Side-chain replacements in a minibinder against a bacterial CBS domain-containing protein

The target, a bacterial CBS domain-containing protein: MTLINRRHGAASKVKEEGRREENTMITLSEIMTENPFTLGPENSLKQAVELMSQEKIRHIPIVNHEHQLLGLVTLSDVLASRESKLFVITQEREAEFTDSVRLDEIMTRNVAWVDPHAGIKEAALYLQRHKYGCLPVVERGKLVGIVTDSDFIGVAINLLEVMEEREPDSDA

The starting binder, 66 residues long: HISFREYRSVRRDLARALRRLGEHIEETEQQELDGEDAVEARERRNELDSELFGALANLIDALEAQ

In silico complex, binder last:
């Protein structure tokens, strides 16, 4: 992917007029995690904990059987529900609690989402305004990806590296 | 079009935001925080994320102005 693109898909073989607004603008489809792990609203908190641990993820979109986004569960939500470890809670007692809690009881509803063709700036500004730590990507009513605050760390690093190799001309 | 001074300013702001966020992440990953400390760490993380997102948006605006 090139440094700047106001449109997606500029990496095709057609490189005509690279400066003619055909700049490669990074879109969410290019940085998102495609087909993220998900759970349903009937799944348990225990299942969310296990999935987060096994796959090393911090955000799980909650979808229905038609893969439509219903909500979001975060690692912070999970950790808050397990806060009593310092008080000698047995594994059996914790497992019983987490197995009894359904995700539709704790998930964040009305989660904002964006189209995969949205630009990086739009997503960054949204994440700045809403402190969820992630942004589901939805196309035609179905969840297709997820972008997190950590993905923007990589974007920032890449942009800084490119800028260090290039300085803008002062032409007008 | 962007001046050389504006370009360097936008780059500097993003690098600073990234450095501050990285230092915070490194500090909190080496400590198992709980209770009030975990809340404070998360609130600080939100502030640093906001700075990163803002600096990134400014950089994108500057690059689009070229």
């Amino acid at each position: 992917m090139t440094l700047i693109n106001r449109r997606h898909g500029a990496a095709s073989k057609v490189k005509e007029e690279g400066r003619r607004e055909e700049n490669t603008m990074i879109t969410l489809s290019e940085i998102m995690t495609e087909n993220p792990f998900t759970l349903g609203p009937e799944n348990s908190l225990k299942q969310a904990v296990e999935l987060m641990s096994q796959e090393k993820i911090r955000h799980i979109p909650i979808v229905n059987h038609e893969h439509q986004l219903l909500g979001l569960v975060t690692l912070s939500d999970v950790l808050a529900s397990r806060e009593s470890k310092l008080f000698v809670i047995t594994q059996e007692r914790e497992a019983e609690f987490t197995d009894s809690v359904r995700l539709d009881e704790i998930m964040t509803r009305n989660v904002a989402w964006v189209d995969p063709h949205a630009g990086i700036k739009e997503a960054a500004l949204y994440l700045q305004r809403h402190k969820y730590g992630c942004l589901p990507v939805v196309e035609r009513g179905k969840l297709v990806g997820i972008v997190t605050d950590s993905d923007f760390i990589g974007v920032a690093i890449n942009l800084l590296e490119v800028m260090e190799e290039r300085e803008p001309d002062s032409d007008a | 079009h962007i001046s050389f001074r504006e370009y360097r300013s936008v780059r500097r702001d993003l690098a600073r935001a990234l450095r501050r966020l990285g230092e915070h992440i490194e500090e909190t990953e080496q400590q198992e925080l709980d209770g009030e400390d975990a809340v404070e760490a998360r609130e600080r993380r939100n502030e640093l994320d906001s700075e990163l997102f803002g600096a990134l948006a400014n950089l994108i605006d500057a690059l689009e102005a070229q």

The site is mostly helical. It offers a hydrophobic surface that includes target Phe152, Ile153, Ala156, Leu160 and Met163, next to Ala124, Leu125 and Leu127, with polar residues such as Arg58, Lys121, Gln128 and Asp149 alongside. The binder lays two helices across it.

All structures and changes in binding described here are computed predictions, and none is measured. Each step makes replacements in the incumbent, the best binder so far, and is judged against it.

Step 1. Q: Binder His1 sits in a loop and has no lasting contact with the target. What comes of changing histidine 1 to arginine? A: The score is essentially level, and the incumbent stays. Arg1 finds no steady partner either, which probably explains the indifference. Elsewhere, binder Leu52 loses its contact with target Ile153 at no evident cost.

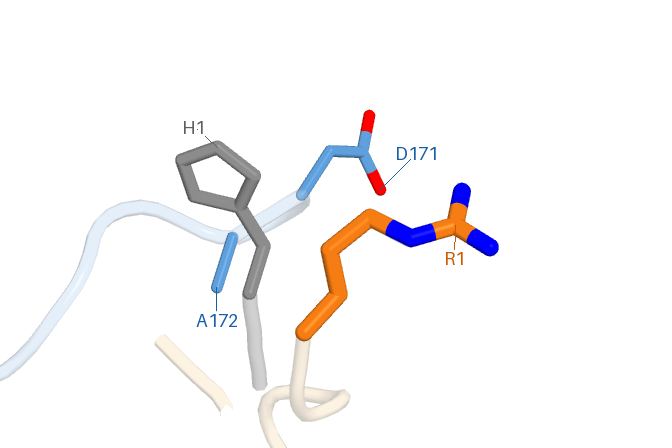
Histidine 1 to arginine, with the old side chain in gray, the new one in orange, and target Asp171 and Ala172 in blue. Throughout, dashed lines are the polar contacts of just the one model drawn; only those that persist from model to model count as bonds in the text.

Step 2. Q: Asp61, in the binder's second helix, forms a salt bridge with target Lys121. How does aspartate 61 to proline fare? A: It is far inferior by the score and is dropped. No reliable bound arrangement emerges. Proline lacks the backbone NH that a helix needs for hydrogen bonding, so a distorted helix is a likelier cause than the missing salt bridge.

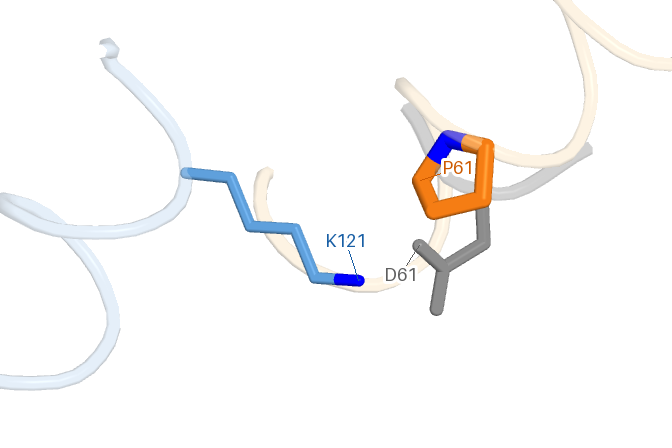
Aspartate 61 to proline, shown with target Lys121.

Step 3. Q: In the second helix, Ser50 has a backbone hydrogen bond to target Gln128, Phe53 nestles against target Ala124, Leu127, Gln128, Asp149 and Phe152, and Leu63 has no steady partner. What follows from serine 50 to glutamine, phenylalanine 53 to isoleucine and leucine 63 to phenylalanine? A: The set is expected to reduce affinity greatly and is discarded. The binder cannot be placed with confidence. Losing the well-surrounded ring at 53 is a plausible cause, though the three effects cannot be separated.

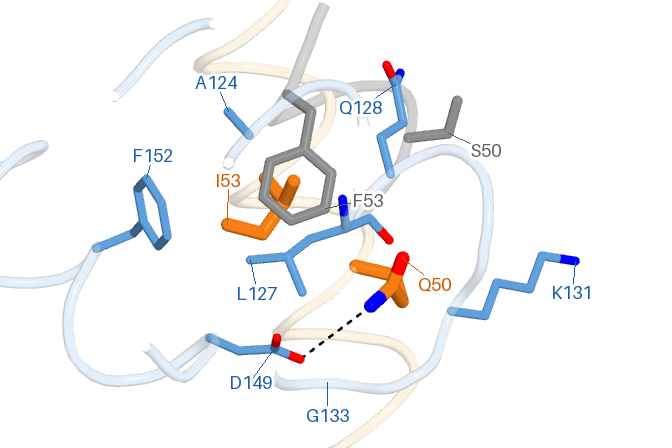
Phenylalanine 53 to isoleucine and serine 50 to glutamine, near target Leu127, Gln128 and Phe152.

Step 4. Q: One turn beyond Phe53 and its pocket, binder Leu56 touches target Phe152 and Val155, while Leu63 is unengaged. What about phenylalanine 53 to alanine, leucine 56 to tyrosine and leucine 63 to tryptophan? A: By the score this variant is far inferior, so the incumbent holds. There is no trustworthy complex to inspect. Alanine may leave a cavity and tyrosine may crowd its neighbours, but no single replacement can be blamed.

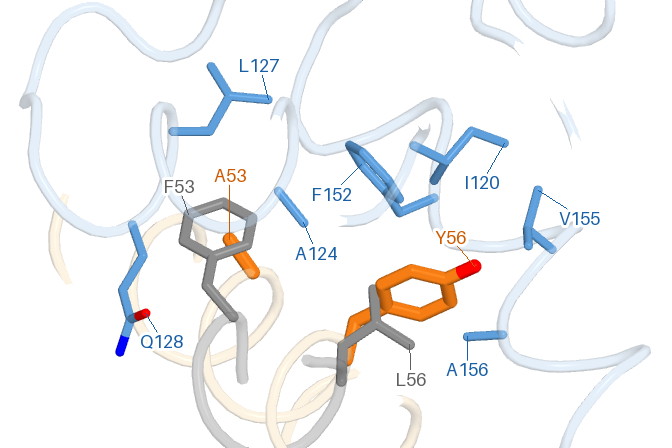
Leucine 56 to tyrosine and phenylalanine 53 to alanine, with target Ala124, Phe152 and Val155.

Step 5. Q: On the first helix, Arg11 lies against target Met163 and Leu21 against target Ile153; on the second, Leu56 meets target Phe152 and Val155. What is the effect of arginine 11 to valine, leucine 21 to tryptophan and leucine 56 to tyrosine? A: A large reduction in affinity is expected, and none is kept. The binding geometry becomes uncertain. Two bulky aromatics may not fit where leucines do, although the valine could also contribute.

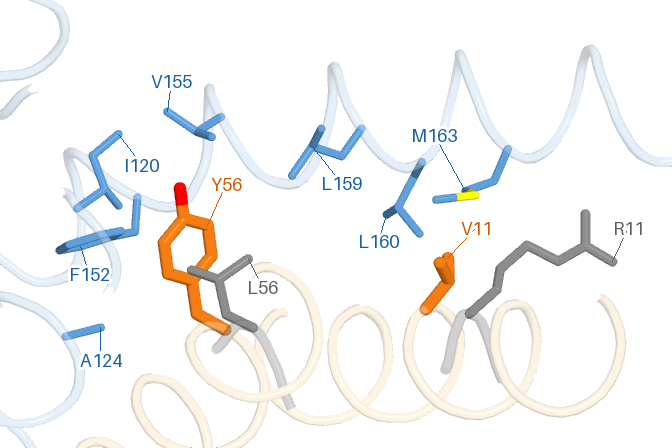
Leucine 56 to tyrosine and arginine 11 to valine, with target Phe152, Val155 and Met163.

Step 6. Q: Binder Phe53 sits between the target's Ala124 and Leu127 on one side and Phe152 on another. What does phenylalanine 53 to tryptophan do alone? A: The result is far inferior by the score, and phenylalanine stays. No dependable placement is found. Since tryptophan is also aromatic, the pocket appears sensitive to the size and shape of the ring.

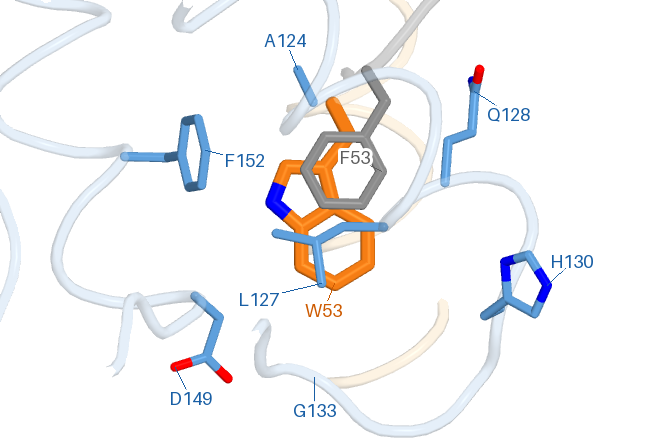
Phenylalanine 53 to tryptophan, among target Ala124, Leu127, Gln128 and Phe152.

Step 7. Q: Binder Leu14, in the first helix, contacts target Ala156 and Leu160. Leu52 contacts target Ile153, and Phe53 occupies its pocket. How do leucine 14 to tyrosine, leucine 52 to lysine and phenylalanine 53 to isoleucine perform? A: Together they are expected to reduce affinity sharply and are set aside. The complex is too uncertain to read. Three hydrophobic contacts change in size, charge or shape at once, and any of them could matter.

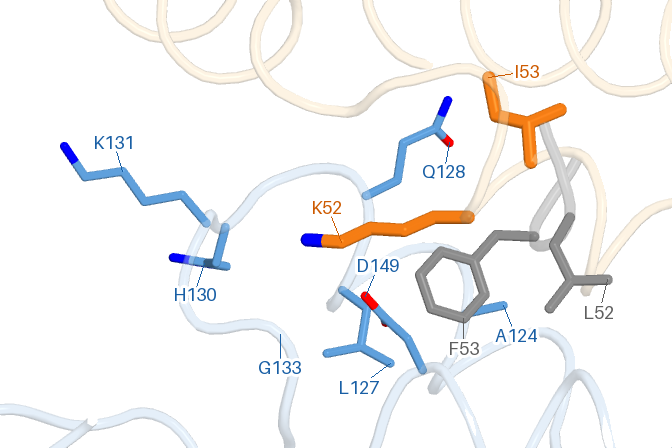
Phenylalanine 53 to isoleucine and leucine 52 to lysine, with target Leu127, Gln128 and Asp149.

Step 8. Q: Binder Ser50 meets the target through a backbone hydrogen bond to Gln128. What happens on changing serine 50 to tyrosine? A: The variant is superior by the score and becomes the incumbent. Tyr50 keeps that bond, rests against target Gln128 and Lys131, and hydrogen bonds to the Lys131 backbone. Binder Phe4 and Arg42 also gain packing with target Pro168 and Arg58, respectively. Tyrosine probably suits this polar edge because its ring can cover the carbon portions of long side chains while its hydroxyl remains free to bond.

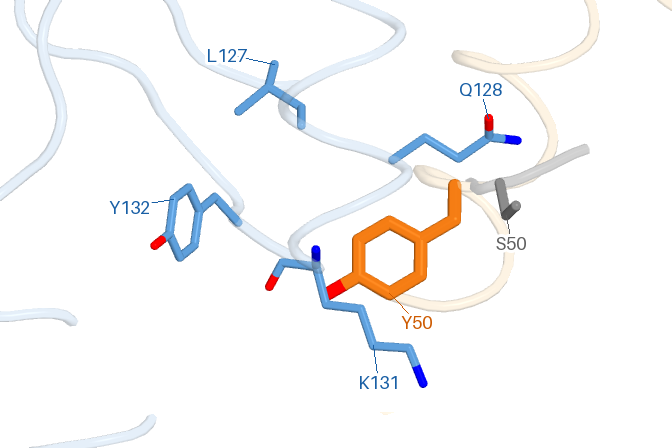
Serine 50 to tyrosine, beside target Gln128, Lys131 and Tyr132.

Step 9. Q: With Tyr50 in place, binder Phe53 still touches target Ala124, Leu127, Gln128, Asp149 and Phe152. Where does phenylalanine 53 to serine rank? A: It is far inferior by the score and is not retained. The binder has no well-defined position on the target. A small polar side chain presumably leaves the largely hydrophobic pocket unfilled.

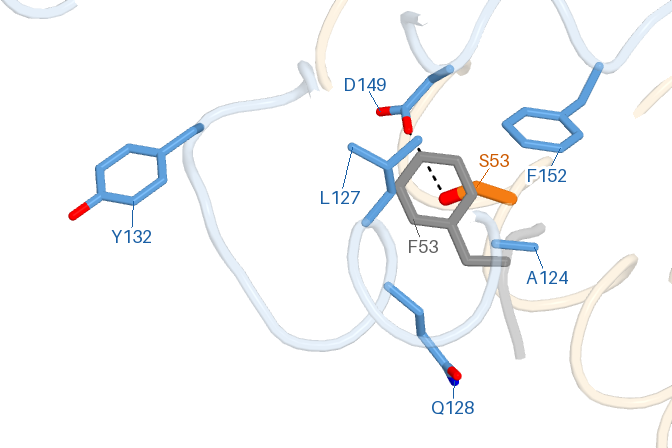
Phenylalanine 53 to serine, with target Ala124, Leu127 and Phe152.

Step 10. Q: Ala57, in the second helix, leans on target Leu125. What results from alanine 57 to glutamate? A: This replacement is expected to reduce affinity greatly, so alanine remains. No credible structure shows why, but a carboxylate pressed against leucine would probably shed water without gaining a partner in return.

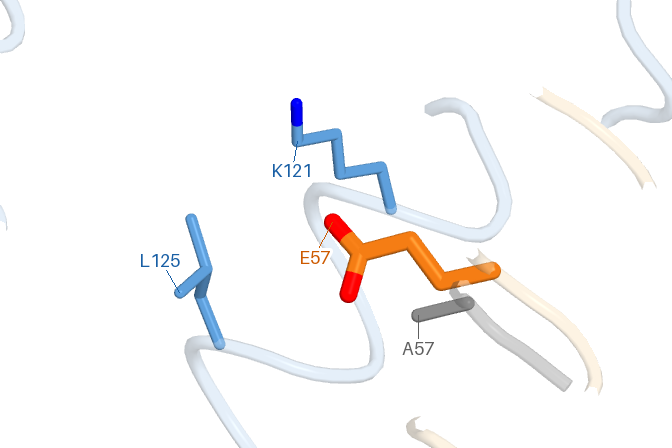
Alanine 57 to glutamate, near target Lys121 and Leu125.

Step 11. Q: Arg42, in the second helix, forms a salt bridge with target Asp149 and lies against target Arg58, which shares its charge. How does arginine 42 to glutamate compare? A: Far superior by the score, it takes over as the incumbent. Glu42 forms a salt bridge with Arg58 and contacts target Leu75, Ser76 and Leu79. Binder Ala38 now reaches Leu79, and binder Asn46 hydrogen bonds to Arg58. Binder Arg45 gains packing against Arg58 while losing a hydrogen bond to target Ser150. Turning repulsion into attraction likely lets this whole stretch of helix settle onto the target.

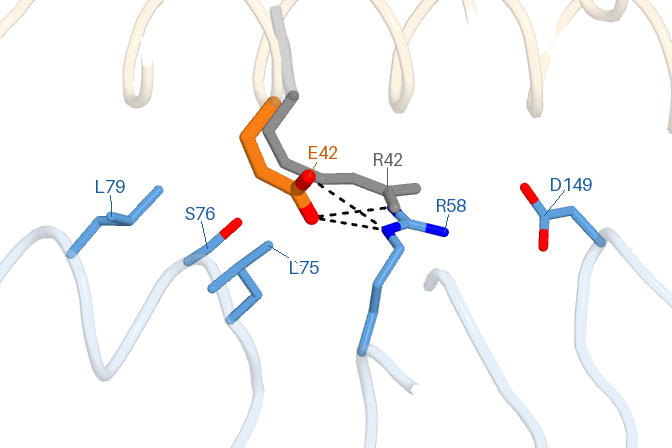
Arginine 42 to glutamate, with target Arg58, Leu75, Ser76, Leu79 and Asp149.

Step 12. Q: Along the second helix, Asp49 touches the similarly charged target Asp149, Leu56 touches target Phe152 and Val155, and Leu59 touches target Leu159 and Met163. What do aspartate 49 to serine, leucine 56 to valine and leucine 59 to alanine produce? A: They are expected to enhance affinity, and all three pass into the new incumbent. Ser49 hydrogen bonds to Asp149, Val56 contacts Phe152 and Leu159, and Ala59 retains Met163. Binder Tyr7 adds a hydrogen bond to the Met163 backbone and contact with target Glu167, and binder Val10 reaches Met163, while Ile60 loses target Ile120. Relief of charge repulsion may explain the gain, or smaller side chains may let the helices seat differently; neither effect is isolated.

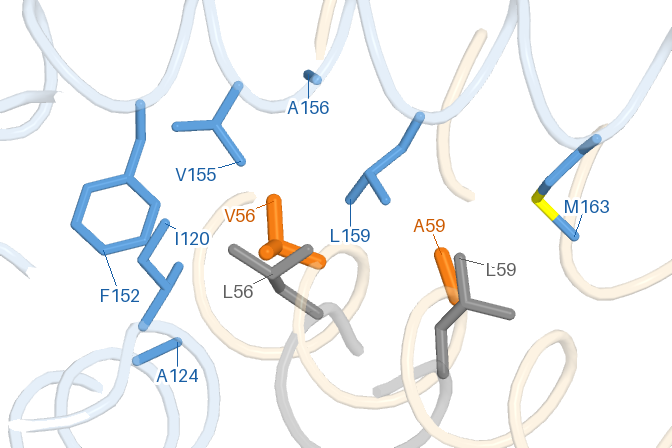
Leucine 56 to valine and leucine 59 to alanine, with target Phe152, Val155, Leu159 and Met163.

Step 13. Q: Binder Ala57 still rests on target Leu125. What about alanine 57 to tryptophan? A: Expected affinity is about unchanged, and the incumbent stands. Trp57 contacts target Lys121 as well as Leu125, and binder Glu64 also gains packing with Lys121. There seems to be room for bulk here, which suggests that glutamate's difficulty in step 10 lies in its charge.

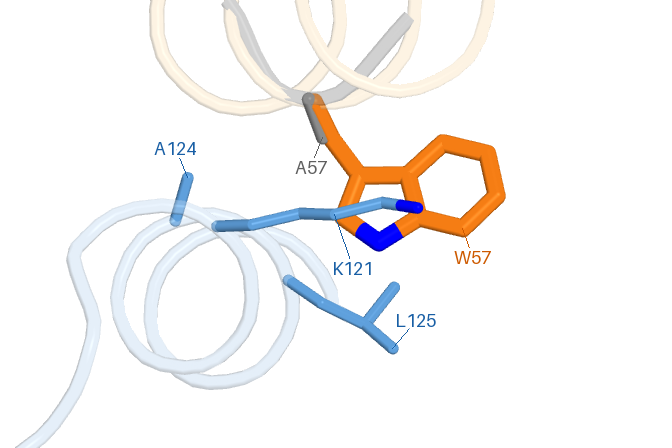
Alanine 57 to tryptophan, beside target Lys121, Ala124 and Leu125.

Step 14. Q: Ala15 in the first helix touches target Leu160, while Glu47 and Gly54 in the second only graze target Lys131 and Gln128, respectively. What comes of alanine 15 to phenylalanine, glutamate 47 to tryptophan and glycine 54 to tyrosine? A: The variant roughly ties with the incumbent and is not adopted. Phe15 keeps the Leu160 contact, Trp47 hardly reaches Lys131, and Tyr54 lies against Gln128. These positions probably line the rim, where large rings fit but add little.

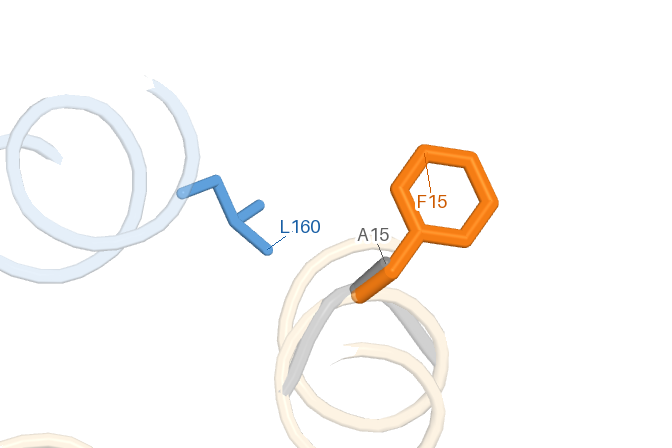
Alanine 15 to phenylalanine, next to target Leu160.

Step 15. Q: Binder Arg11 contacts target Met163 and pairs with target Glu167. In the second helix, Val39 brushes target Leu79 and Phe53 holds its usual pocket. How do arginine 11 to lysine, valine 39 to glutamate and phenylalanine 53 to arginine fare? A: The combination is inferior by the score and is dropped. Lys11 keeps both partners and adds a salt bridge to target Glu164, while Glu39 stays marginal. Arg53 retains target Leu127, Gln128 and Phe152 but loses Ala124 and Asp149, and binder Tyr50 trades target Lys131 for Gln128. Poorer packing around 53 may outweigh new contacts elsewhere, though the replacements are not tested separately.

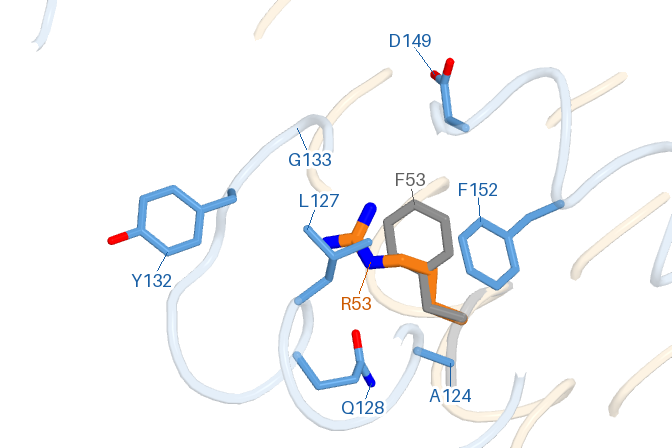
Phenylalanine 53 to arginine, among target Leu127, Gln128, Asp149 and Phe152.

Step 16. Q: In the first helix, Phe4 meets target Glu167, Pro168 and Ser170, and Leu21 meets target Asp149 and Ile153. In the second, Ile60 meets target Lys121 and Leu159. What follows from phenylalanine 4 to isoleucine, leucine 21 to glutamate and isoleucine 60 to leucine? A: The score hardly moves, leaving the incumbent in place. Ile4 keeps only Ser170, and Glu21 retains Ile153 but brings negative charge near Asp149. Leu60 adds target Ile120, and binder Leu33 picks up target Met52, Ser53 and Leu75. Gains and losses may cancel.

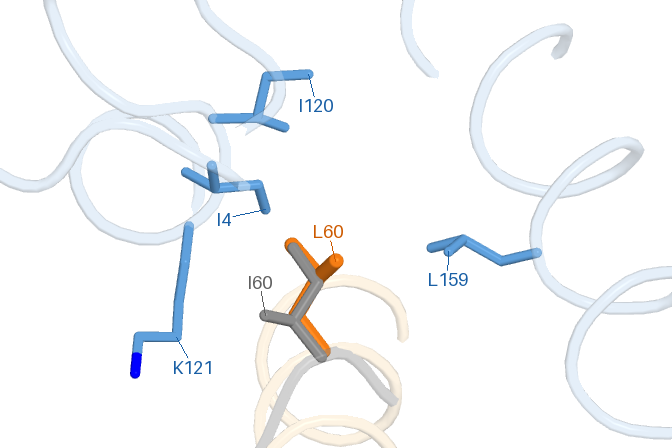
Isoleucine 60 to leucine, with target Ile120, Lys121 and Leu159.

Step 17. Q: Tyr7, in the first helix, hydrogen bonds to the backbone of target Met163 and contacts that residue, Glu167 and Pro168. Binder Arg45 lies against target Arg58, pairs with Asp149 and hydrogen bonds to Ser150, while binder Asp61 pairs with target Lys121. What is the effect of tyrosine 7 to phenylalanine, arginine 45 to tyrosine and aspartate 61 to glycine? A: Predicted affinity is much the same, and the incumbent is retained. Phe7 loses the hydrogen bond but adds target Arg166, Tyr45 touches Arg58 and hydrogen bonds to Asp149, and Gly61 scarcely meets Lys121. Binder Asn46 and Ser49 lose their hydrogen bonds to Arg58 and Asp149. Extra packing and less repulsion plausibly offset the lost polar bonds.

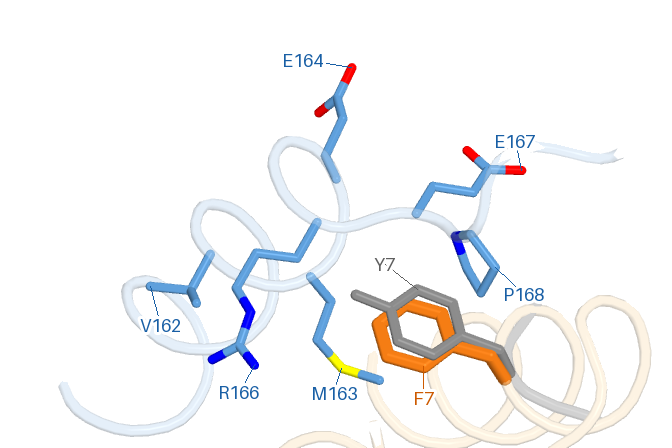
Tyrosine 7 to phenylalanine, with target Met163, Arg166, Glu167 and Pro168.

The best design overall is the incumbent from step 12, far superior to the start by the score and with a confidently predicted interface. It carries Glu42, Ser49, Tyr50, Val56 and Ala59.

Its sequence: HISFREYRSVRRDLARALRRLGEHIEETEQQELDGEDAVEAEERRNELSYELFGAVANAIDALEAQ

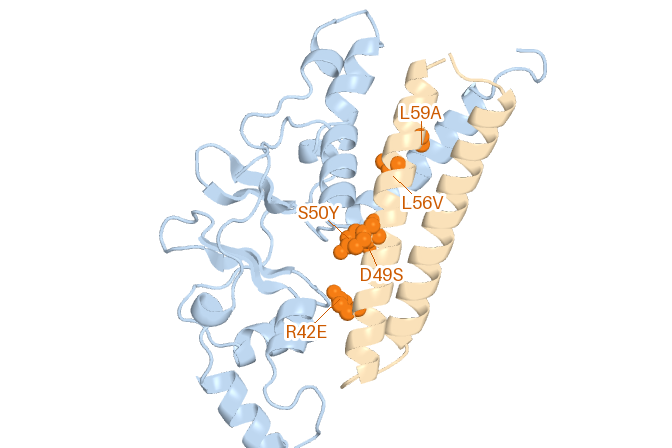
The whole final complex, with the target in pale blue, the binder in pale orange, and side chains that differ from the start as orange spheres.

What does this target want from a binder? The predictions favor a hydrophobic core built around binder Phe53, set against target Ala124, Leu127 and Phe152. Every variant that replaces it is inferior, including tryptophan and serine alone. Binder Leu14, Leu18 and Leu21 cover the target helix from Ile153 to Leu160, and Tyr7, Val10 and Arg11 gather around target Met163. Compact nonpolar side chains serve at binder positions 56 and 59, at least alongside Ser49.

Around that core, the predictions favor an acid at binder position 42 facing target Arg58, a tyrosine at 50 reaching target Lys131, and possibly a small neutral hydrogen bonding side chain at 49 beside target Asp149. They disfavor proline at 61 within the helix, glutamate at 57 against target Leu125, and the combinations that put tyrosine at 56. Extra aromatic bulk at binder positions 15, 47, 54 and 57 is tolerated but brings no expected gain in affinity.